Antibody Fv substitutions against a plasmid maintenance system killer protein

The antibody Fv covered a broad, arginine-rich surface on its target, the plasmid maintenance system killer protein from the Terrabacteria group. This surface spanned helices, strands and loops and included the target's C-terminus. All structures and binding effects described here were computed, and however plausible they seem, none was measured.

Target sequence: MRFKDRDIEAFWLDSSRFIPRRVPPELRRSLFRKLQMLDAAEASGSLNDLRVPPSNRLERLSGDRAGCYSIRVNRQWRLCFLWTKHGIEGVELVDYH

Starting design: VH: EVKLDETGGGLVQPGRPMKLSCVASGFTFSNALMNWVRQSPEKGLEWVAQIDLEVDGGETYYSDSVKGRFTISRDDSKSSVYLQMNNLRVEDMGIYYCTGDISYLDYWGQGTSVTVSS VL: DVVMTQTPLSLPVSLGDQASISCRSSQSLSKYYETPKLRWYLQKPGQSPKVLIYKVSNRASGVPDRFSGSGSGTDFTLKISRVEAEDLGVYFCSQDQYDPTTFGGGTKLEIK

Co-folded model of the target and the binder:
């Protein structure tokens, strides 16, 4: 899977060495777990696998974000990504408030 | 059949504590975001607190009006959510509902009444 | 906080009438190209609120198709095509798009 956010990519590749400054330490495990779900859905080719657990709140985005989806990390943060025939692209962590 | 049963309400003096409990059935409790919502004639419906799934880190969130005084917790083995309310105020009075939210579809209990009076 | 304003406060109807309830938010619930997180509830006398509609227009399980939700931006509507006695009570909207979750003040659906 390909990333838009370099700090999230670095965290994915080595979560013990790279914790993004904008990500609170208590969110670290949850964020990594959500990234693992994206990776597994890409490997299986099944976007609908991301509906479990239901707290992911898988959303299809519209307008200028057509082809993009989001899943919930917690009340404040979401992961947004593009679902393409080549896999997951443009992974980014968005501050939802 | 989904069922959420709140208990623990009653009469309490200002400044005193109270603990509410909610037991749920009819859905997979570990998949639900759990909340407390209160209802009063003066303020209507107000969200109070939320606790996340354990698999999502179990984070807790509070309205500004209760932050520092109230603590939400969950015990998935008992399909239960709790609200510890400390230093109760007259403005905390109302009916307290426990809610379970699965992907924006939510379920509400029958509520338990909290009366804060001298 | 997002203020949710409902109109009317009271809606007297005859059984079989069409009913329409409005909910207006103090800011747009359209965020980052997502479906607005707007719910409608019915609270019958002596009961707790029960969700009818979530995400603007999705009916909860067991909710009759005479209930429909619509809207975007700041303006949302709940419609009941033919009011039945079991539909009487107080209707609330809520938004879960912005923290904190907030609720409308309610609309009482009652017999003329």
């Amino acid at each position: 899977m390909r990333f838009k956010d370099r700090d999230i990519e670095a965290f994915w590749l080595d979560s013990s060495r790279f914790i993004p400054r904008r990500v609170p330490p208590e969110l670290r495990r949850s964020l990594f777990r959500k990234l693992q779900m994206l990776d597994a859905a890409e490997a299986s080719g099944s976007l609908n696998d991301l509906r479990v657990p239901p707290s992911n709140r898988l959303e299809r985005l519209s307008g200028d974000r057509a082809g993009c989806y989001s899943i919930r990390v917690n009340r404040q943060w979401r992961l947004c990504f593009l679902w393409t025939k080549h896999g997951i692209e443009g992974v980014e962590l968005v501050d939802y408030h | 059949e989904v069922k959420l049963d709140e208990t623990g309400g009653g009469l309490v003096q200002p400044g005193r504590p109270m603990k509410l409990s909610c037991v749920a059935s009819g859905f997979t409790f570990s998949n639900a975001l759990m909340n407390w919502v209160r209802q009063s004639p003066e303020k209507g419906l107000e969200w109070v607190a939320q606790i996340d799934l354990e698999v999502d880190g179990g984070e807790t969130y509070y309205s500004d009006s209760v932050k520092g005084r109230f603590t939400i917790s969950r015990d998935d083995s008992k399909s239960s959510v709790y609200l510890q309310m400390n230093n109760l105020r007259v403005e905390d009075m109302g009916i307290y509902y426990c809610t379970g939210d699965i992907s924006y579809l939510d379920y509400w209990g029958q509520g338990t009444s909290v009366t804060v009076s001298s | 906080d997002v203020v949710m304003t409902q109109t009317p406060l009271s809606l007297p109807v005859s059984l079989g009438d069409q009913a329409s309830i409005s909910c207006r938010s103090s800011q747009s619930l359209s965020k980052y190209y997502e479906t607005p997180k707007l719910r409608w509830y019915l609270q019958k006398p002596g009961q707790s609120p029960k969700v009818l509609i979530y995400k603007v227009s999705n009916r909860a399980s067991g909710v009759p198709d005479r209930f429909s939700g619509s809207g975007s931006g700041t303006d949302f509507t709940l419609k009941i095509s033919r009011v039945e006695a079991e539909d009487l009570g107080v209707y609330f909207c809520s938004q879960d798009q912005y923290d904190p979750t907030t609720f409308g003040g309610g609309t009482k659906l009652e017999i003329k």

Numbering is sequential along each chain. Binder residues carry the prefix VH or VL, and all others belong to the target. At the start, VH Asp101, VH Asp52, VL Asp99 and VL Glu34 formed salt bridges with target Arg57, Arg72, Arg75 and Arg78, respectively. Each variant was made from the running best and compared with it.

VL p.Lys31His + p.Glu34Tyr, both in CDR-L1, scored far below the starting design. VL Lys31 had hydrogen-bonded to the Tyr96 backbone, while VL Glu34 had paired with Arg78 and hydrogen-bonded to Ser70 and Tyr96. The variant could not be placed reliably on the target, and the loss could not be assigned to either substitution.

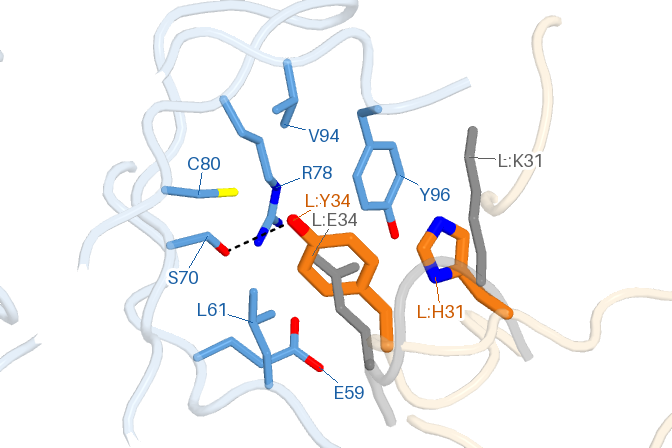
VL p.Lys31His + p.Glu34Tyr near target Ser70, Arg78 and Tyr96, with old side chains in gray, new ones in orange and target residues in blue. Only one of the repeated predictions is pictured each time, with dashes for its possible hydrogen bonds; the text goes by what most predictions agree on, which may be fewer bonds.

VH p.Asp101Glu, in CDR-H3, was disfavored by the calculation. The longer acid kept the salt bridge with Arg57, but hydrogen bonds from VH Tyr104 to Arg78 and from VH Tyr61 to the Arg75 backbone disappeared, and VL Lys37 came near the like-charged Arg78. Accommodating the extra methylene may have shifted the surrounding interface.

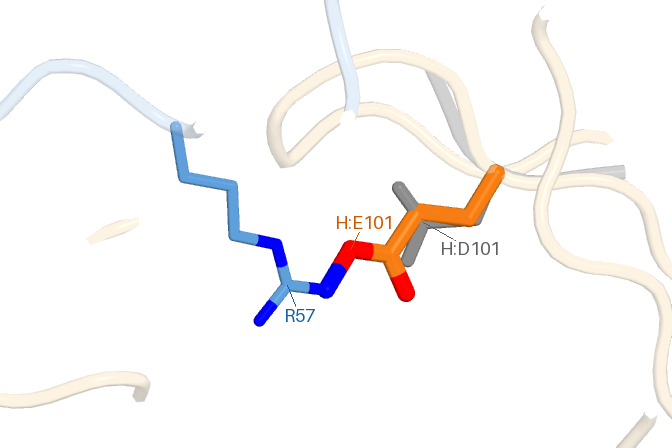
VH p.Asp101Glu beside target Arg57.

VH p.Asp56Phe + VL p.Tyr33Trp produced a large predicted loss. In CDR-H2, VH Asp56 had formed a salt bridge with Lys34 and hydrogen bonds with Ser30 and Ser55. In CDR-L1, VL Tyr33 had lain against the loop bearing Ser62, Asp64 and Arg65. No dependable binding mode emerged. A phenyl ring probably suited the polar helical site poorly, although the bulkier tryptophan may also have contributed.

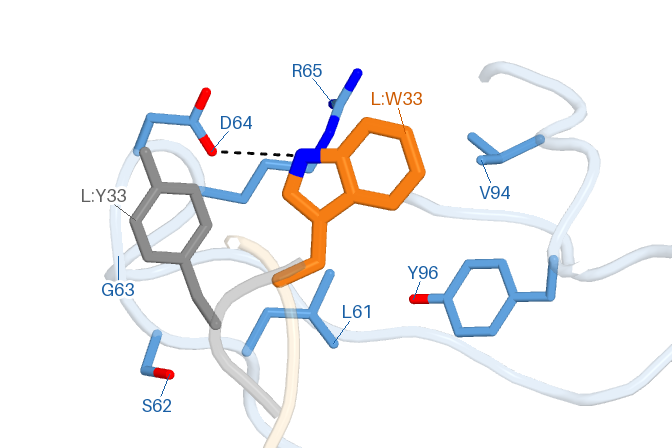
VL p.Tyr33Trp at the target loop from Leu61 to Arg65.

With VH p.Asp52Ser + p.Asp56Arg, predicted binding was much weaker. These CDR-H2 aspartates had paired with Arg72 and Lys34, respectively. The new complex was too uncertain to interpret, but removing one negative charge and reversing another plausibly turned attraction to this basic patch into repulsion.

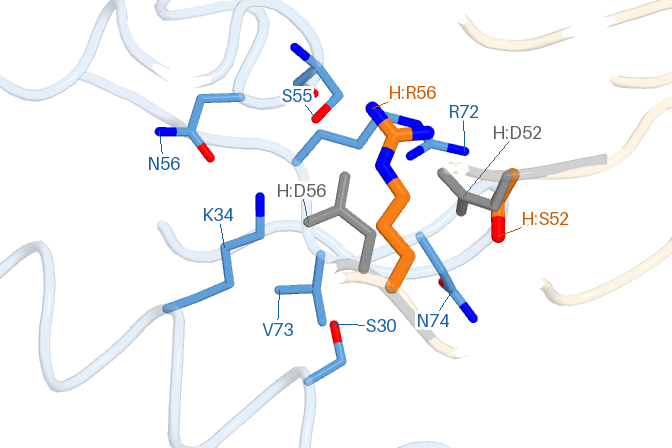
VH p.Asp52Ser + p.Asp56Arg, laid onto the earlier design's pose, near target Ser30, Lys34, Ser55 and Arg72.

VL p.Lys31His alone was inferior by the score. Histidine still rested against Tyr96 but lacked lysine's hydrogen bond to its backbone, and VH Tyr61 and VL Tyr33 lost contacts elsewhere. Lysine's long, flexible side chain apparently reached a backbone site that the shorter ring could not.

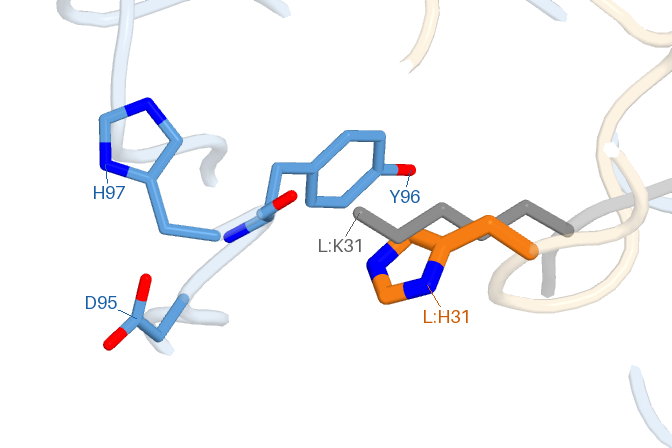
VL p.Lys31His beside target Asp95, Tyr96 and His97.

VH p.Tyr104His + VL p.Thr101Val was strongly disfavored by the calculation. VH Tyr104, in CDR-H3, had lain against Arg57 and hydrogen-bonded to Arg78, whereas VL Thr101, in CDR-L3, had only grazed Arg75. The variant had no trustworthy placement. The smaller ring may have covered Arg57 less well, but its effect was not isolated.

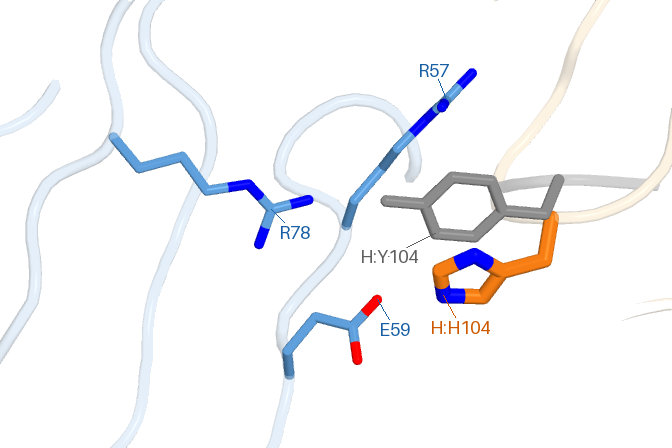
VH p.Tyr104His with target Arg57, Glu59 and Arg78.

VH p.Asp52Glu + VL p.Gln97Asp scored above the starting design and became the running best. VH Glu52 preserved the Arg72 salt bridge while also touching Asn74 and hydrogen-bonding to the Arg75 backbone. In CDR-L3, VL Gln97 had scarcely met Tyr96, and its replacement made no persistent contact. VL Tyr32 also gained contacts with Leu61 and Arg65. Glutamate's longer reach offered a plausible explanation, although the gain belonged to the pair.

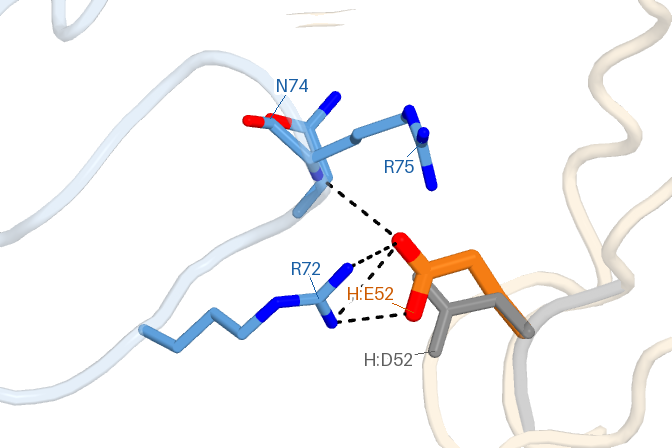
VH p.Asp52Glu with target Arg72, Asn74 and Arg75.

VH p.Tyr104Trp + VL p.Glu34Tyr gave a predicted gain, and both substitutions were carried forward. The broader ring of VH Trp104 kept contact with Arg57 and extended onto Glu59. VL Tyr34 gave up the Arg78 salt bridge but retained the Ser70 hydrogen bond and the packing against Glu59, Leu61 and Tyr96, without placing a negative charge beside Glu59. Wider packing and reduced repulsion may both have helped. The same tyrosine had fared very differently alongside VL His31, suggesting that the accompanying residues mattered.

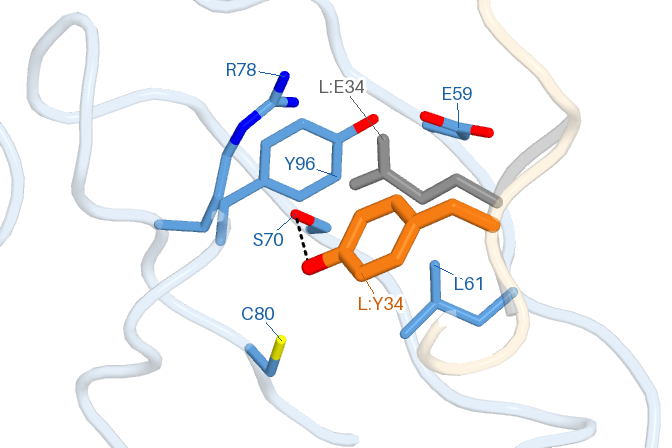
VL p.Glu34Tyr among target Glu59, Leu61, Ser70, Arg78 and Tyr96.

VH p.Ile102Met, in CDR-H3, left predicted binding essentially unchanged and was not retained. Isoleucine had packed against Pro54, which methionine only brushed. Neighboring VH Ser103 took up contact with that proline while VL Tyr32 and VL Tyr33 lost contacts, so small gains and losses may have canceled.

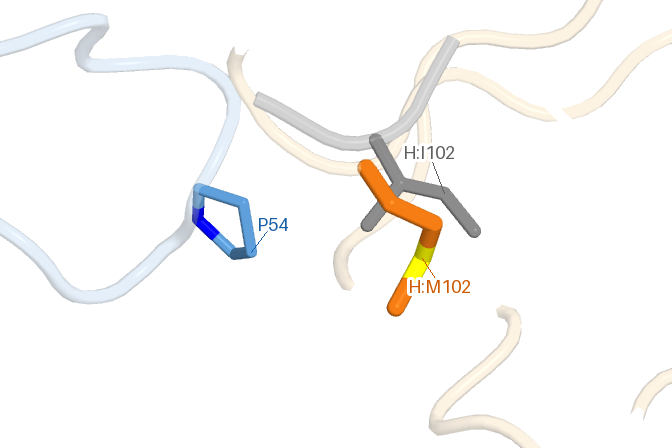
VH p.Ile102Met beside target Pro54.

VL p.Tyr34Phe + p.Asp97Thr scored about level with the running best, which stayed in place. VL Phe34 lost the Ser70 hydrogen bond but sat against Leu61, Arg78 and Tyr96. VL Thr97 lacked the hydrogen bond that the aspartate had by then formed with Tyr96. Aromatic packing at VL position 34 therefore seemed more important than the hydroxyl group.

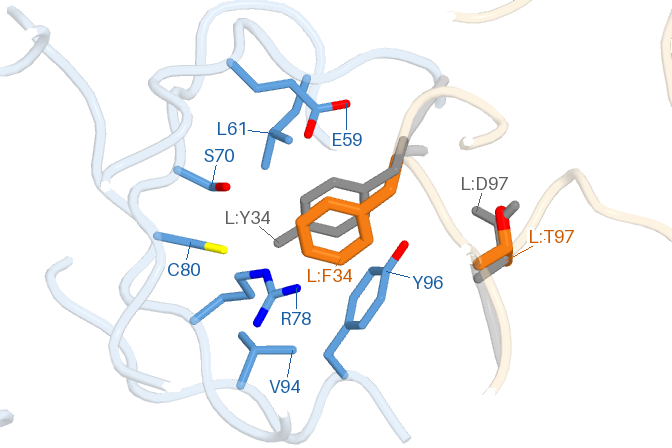
VL p.Tyr34Phe + p.Asp97Thr with target Leu61, Ser70, Arg78 and Tyr96.

VH p.Asp101Trp + p.Trp104Glu was far inferior by the score. It removed both the acid that had paired with Arg57 and the ring that had covered Arg57 and Glu59. No reliable complex was obtained, but the result suggested that the acidic and aromatic roles in CDR-H3 could not simply trade places.

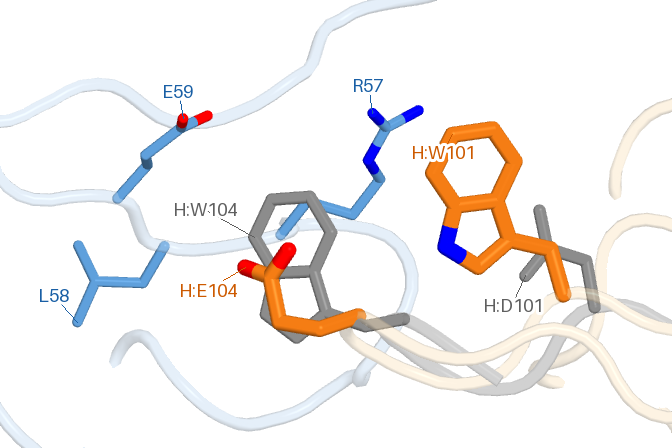
VH p.Asp101Trp + p.Trp104Glu near target Arg57, Leu58 and Glu59.

For VH p.Asn31Gly + VL p.Thr35Leu, predicted binding was weaker. In CDR-H1, VH Gly31 exchanged asparagine's packing against Pro53 and Pro54 for a backbone hydrogen bond with Ser55. In CDR-L1, VL Leu35 lost threonine's backbone hydrogen bond to Glu59, and VL Tyr33 lost its backbone pairing with Ser62. Either reduced proline contact or a disturbed CDR-L1 could have been responsible.

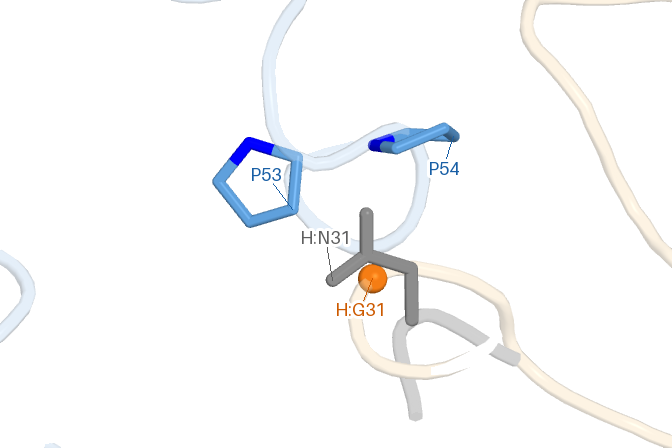
VH p.Asn31Gly beside target Pro53 and Pro54.

VL p.Lys31Val + p.Asp96Arg scored far below the running best. VL Lys31 had bonded to the Tyr96 backbone, and VL Asp96, in CDR-L3, had formed a salt bridge with Arg57. The variant's position on the target was uncertain. A valine side chain cannot donate a hydrogen bond, and arginine would be expected to repel Arg57, so both changes may have been costly.

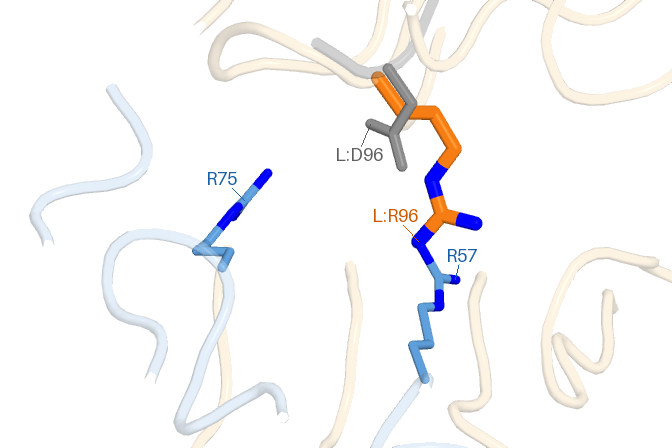
VL p.Asp96Arg with target Arg57 and Arg75.

VL p.Tyr32Asp, in CDR-L1, was favored by the calculation and became the running best. Tyrosine had leaned against Val94, whereas aspartate made no lasting target contact, and VL Tyr33 lost its hydrogen bond to Asp64. The contacts did not explain the gain. Longer-range attraction to the basic surface, including nearby Arg65, was one possibility.

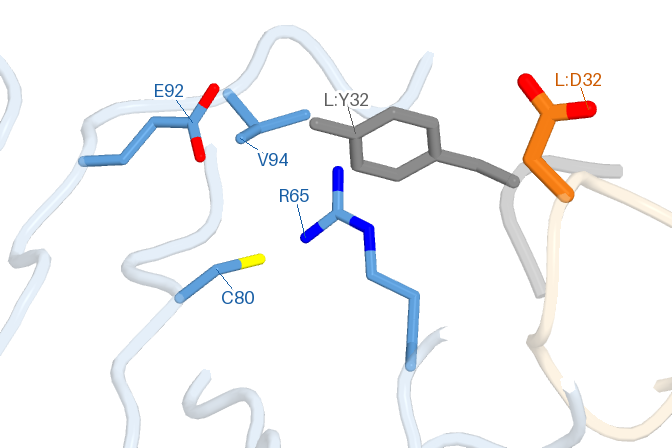
VL p.Tyr32Asp with target Arg65, Cys80, Glu92 and Val94.

VL p.Thr35Arg + p.Asp97Lys brought a large predicted loss. VL Arg35 kept the backbone hydrogen bond to Glu59, and VL Lys97 replaced aspartate's bond to Tyr96 with packing and a bond to that residue's backbone. Meanwhile, VL Lys31 and VH Glu52 lost their bonds to the backbones of Tyr96 and Arg75, respectively. These losses, together with added positive charge facing an arginine-rich surface, probably outweighed the new contacts.

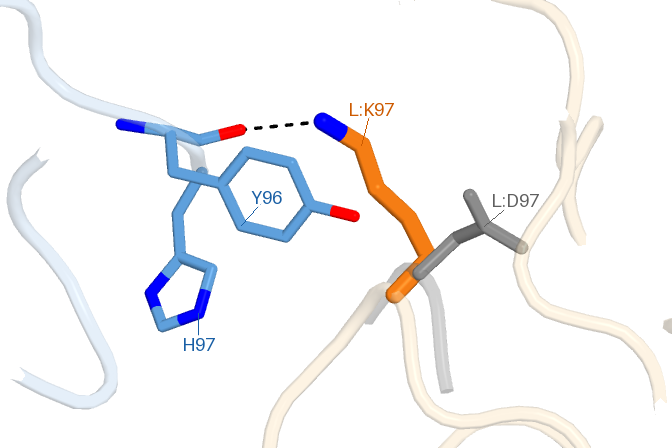
VL p.Asp97Lys beside target Tyr96 and His97.

VH p.Asn31Asp + VL p.Tyr33Phe was neither favored nor disfavored by the calculation and was not kept. VH Asp31 touched Pro54 as well as Pro53. VL Phe33 preserved the backbone hydrogen bonds with Ser62 and spread its packing onto Gly63 and Asp64. The tyrosine hydroxyl thus appeared dispensable, consistent with a contact made through the main chain and ring.

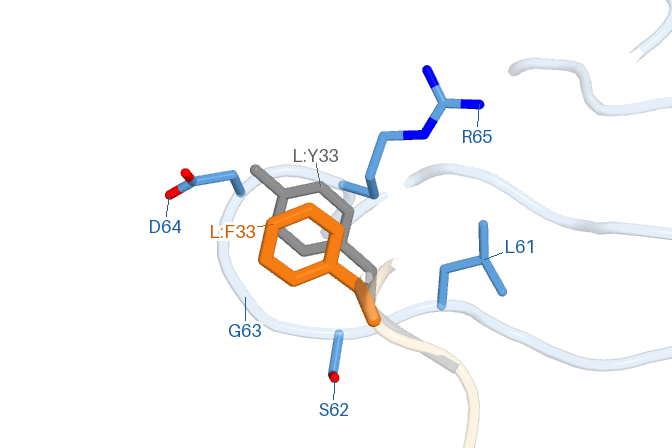
VL p.Tyr33Phe along target Leu61, Ser62, Gly63, Asp64 and Arg65.

VH p.Glu59Val, in CDR-H2, yielded no clear predicted gain or loss, leaving the running best unchanged. The glutamate had hydrogen-bonded to Asn74 while lying against the like-charged Glu26, and valine kept only the Glu26 packing. Relief of repulsion and a new bond from VH Tyr61 to Asn74 may have balanced the lost hydrogen bonds, including that from VH Glu52 to Arg75.

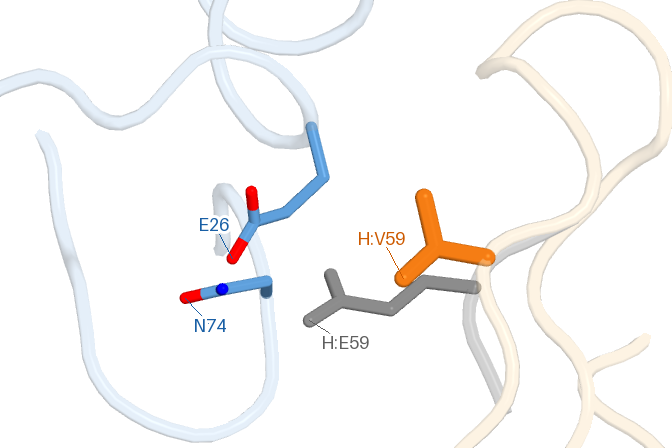
VH p.Glu59Val with target Glu26 and Asn74.

VH p.Asp56Gln made predicted binding much weaker. In the running best, this aspartate had rested against Ser30 and Arg33 and formed a salt bridge with the latter. The glutamine variant could not be positioned with confidence. Because even a polar replacement was poorly tolerated, the negative charge, perhaps along with the short side chain, seemed important, in keeping with the earlier pairs containing phenylalanine or arginine here.

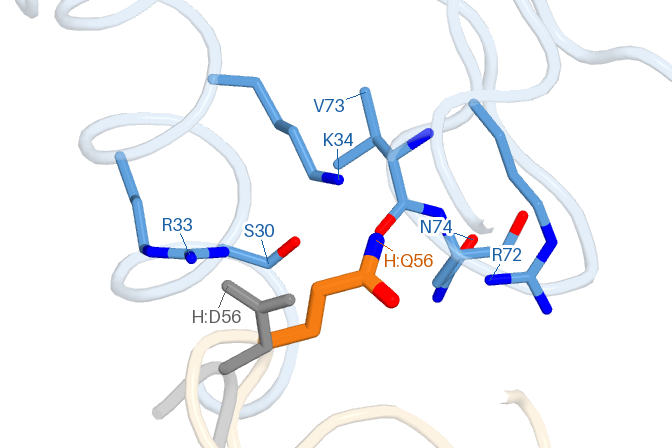
VH p.Asp56Gln, laid onto the earlier design's pose, near target Ser30, Arg33 and Lys34.

The best design overall combined VH p.Asp52Glu + p.Tyr104Trp with VL p.Tyr32Asp + p.Glu34Tyr + p.Gln97Asp. It scored far above the starting design, and its interface was predicted with confidence.

Final design: VH: EVKLDETGGGLVQPGRPMKLSCVASGFTFSNALMNWVRQSPEKGLEWVAQIELEVDGGETYYSDSVKGRFTISRDDSKSSVYLQMNNLRVEDMGIYYCTGDISWLDYWGQGTSVTVSS VL: DVVMTQTPLSLPVSLGDQASISCRSSQSLSKDYYTPKLRWYLQKPGQSPKVLIYKVSNRASGVPDRFSGSGSGTDFTLKISRVEAEDLGVYFCSQDDYDPTTFGGGTKLEIK

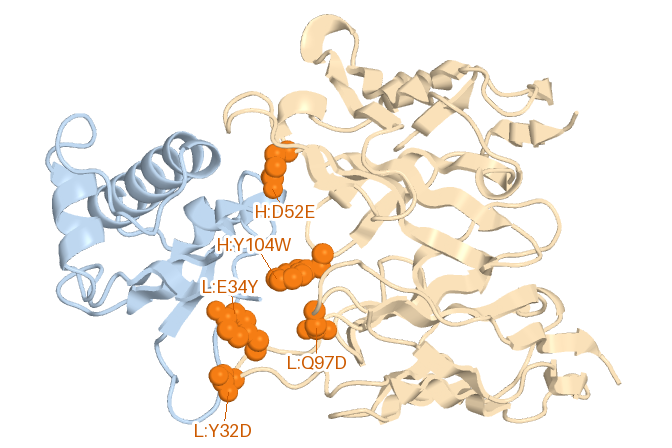
The whole final complex, with the target in pale blue, the binder in pale orange and side chains that differ from the start as orange spheres.

Taken together, the predictions favored a binder that met the target's arginines with well-placed acids: VH Asp56 at Arg33, VH Glu52 at Arg72, VL Asp99 at Arg75, and VH Asp101 and VL Asp96 at Arg57. Single substitutions supported aspartate most directly at VH positions 56 and 101, and also at VL position 32, where it had no steady partner. The preferred length depended on the site, since glutamate was part of a predicted gain at VH position 52 but was disfavored at VH position 101.

Around these charges, the predictions favored a large aromatic side chain at VH position 104 over Arg57 and Glu59, an aromatic ring at VL position 34 against Leu61 and Tyr96, and tyrosine or phenylalanine at VL position 33 along the Ser62 loop, although this evidence came from paired substitutions. Lysine was preferred at VL position 31, where it reached the Tyr96 backbone, while VH positions 59 and 102 tolerated the changes tried. The changes to avoid, by the calculation, were those that removed the acid at VH position 56, introduced further arginine or lysine against this basic surface, or disrupted the backbone hydrogen bonds between CDR-L1 and the target.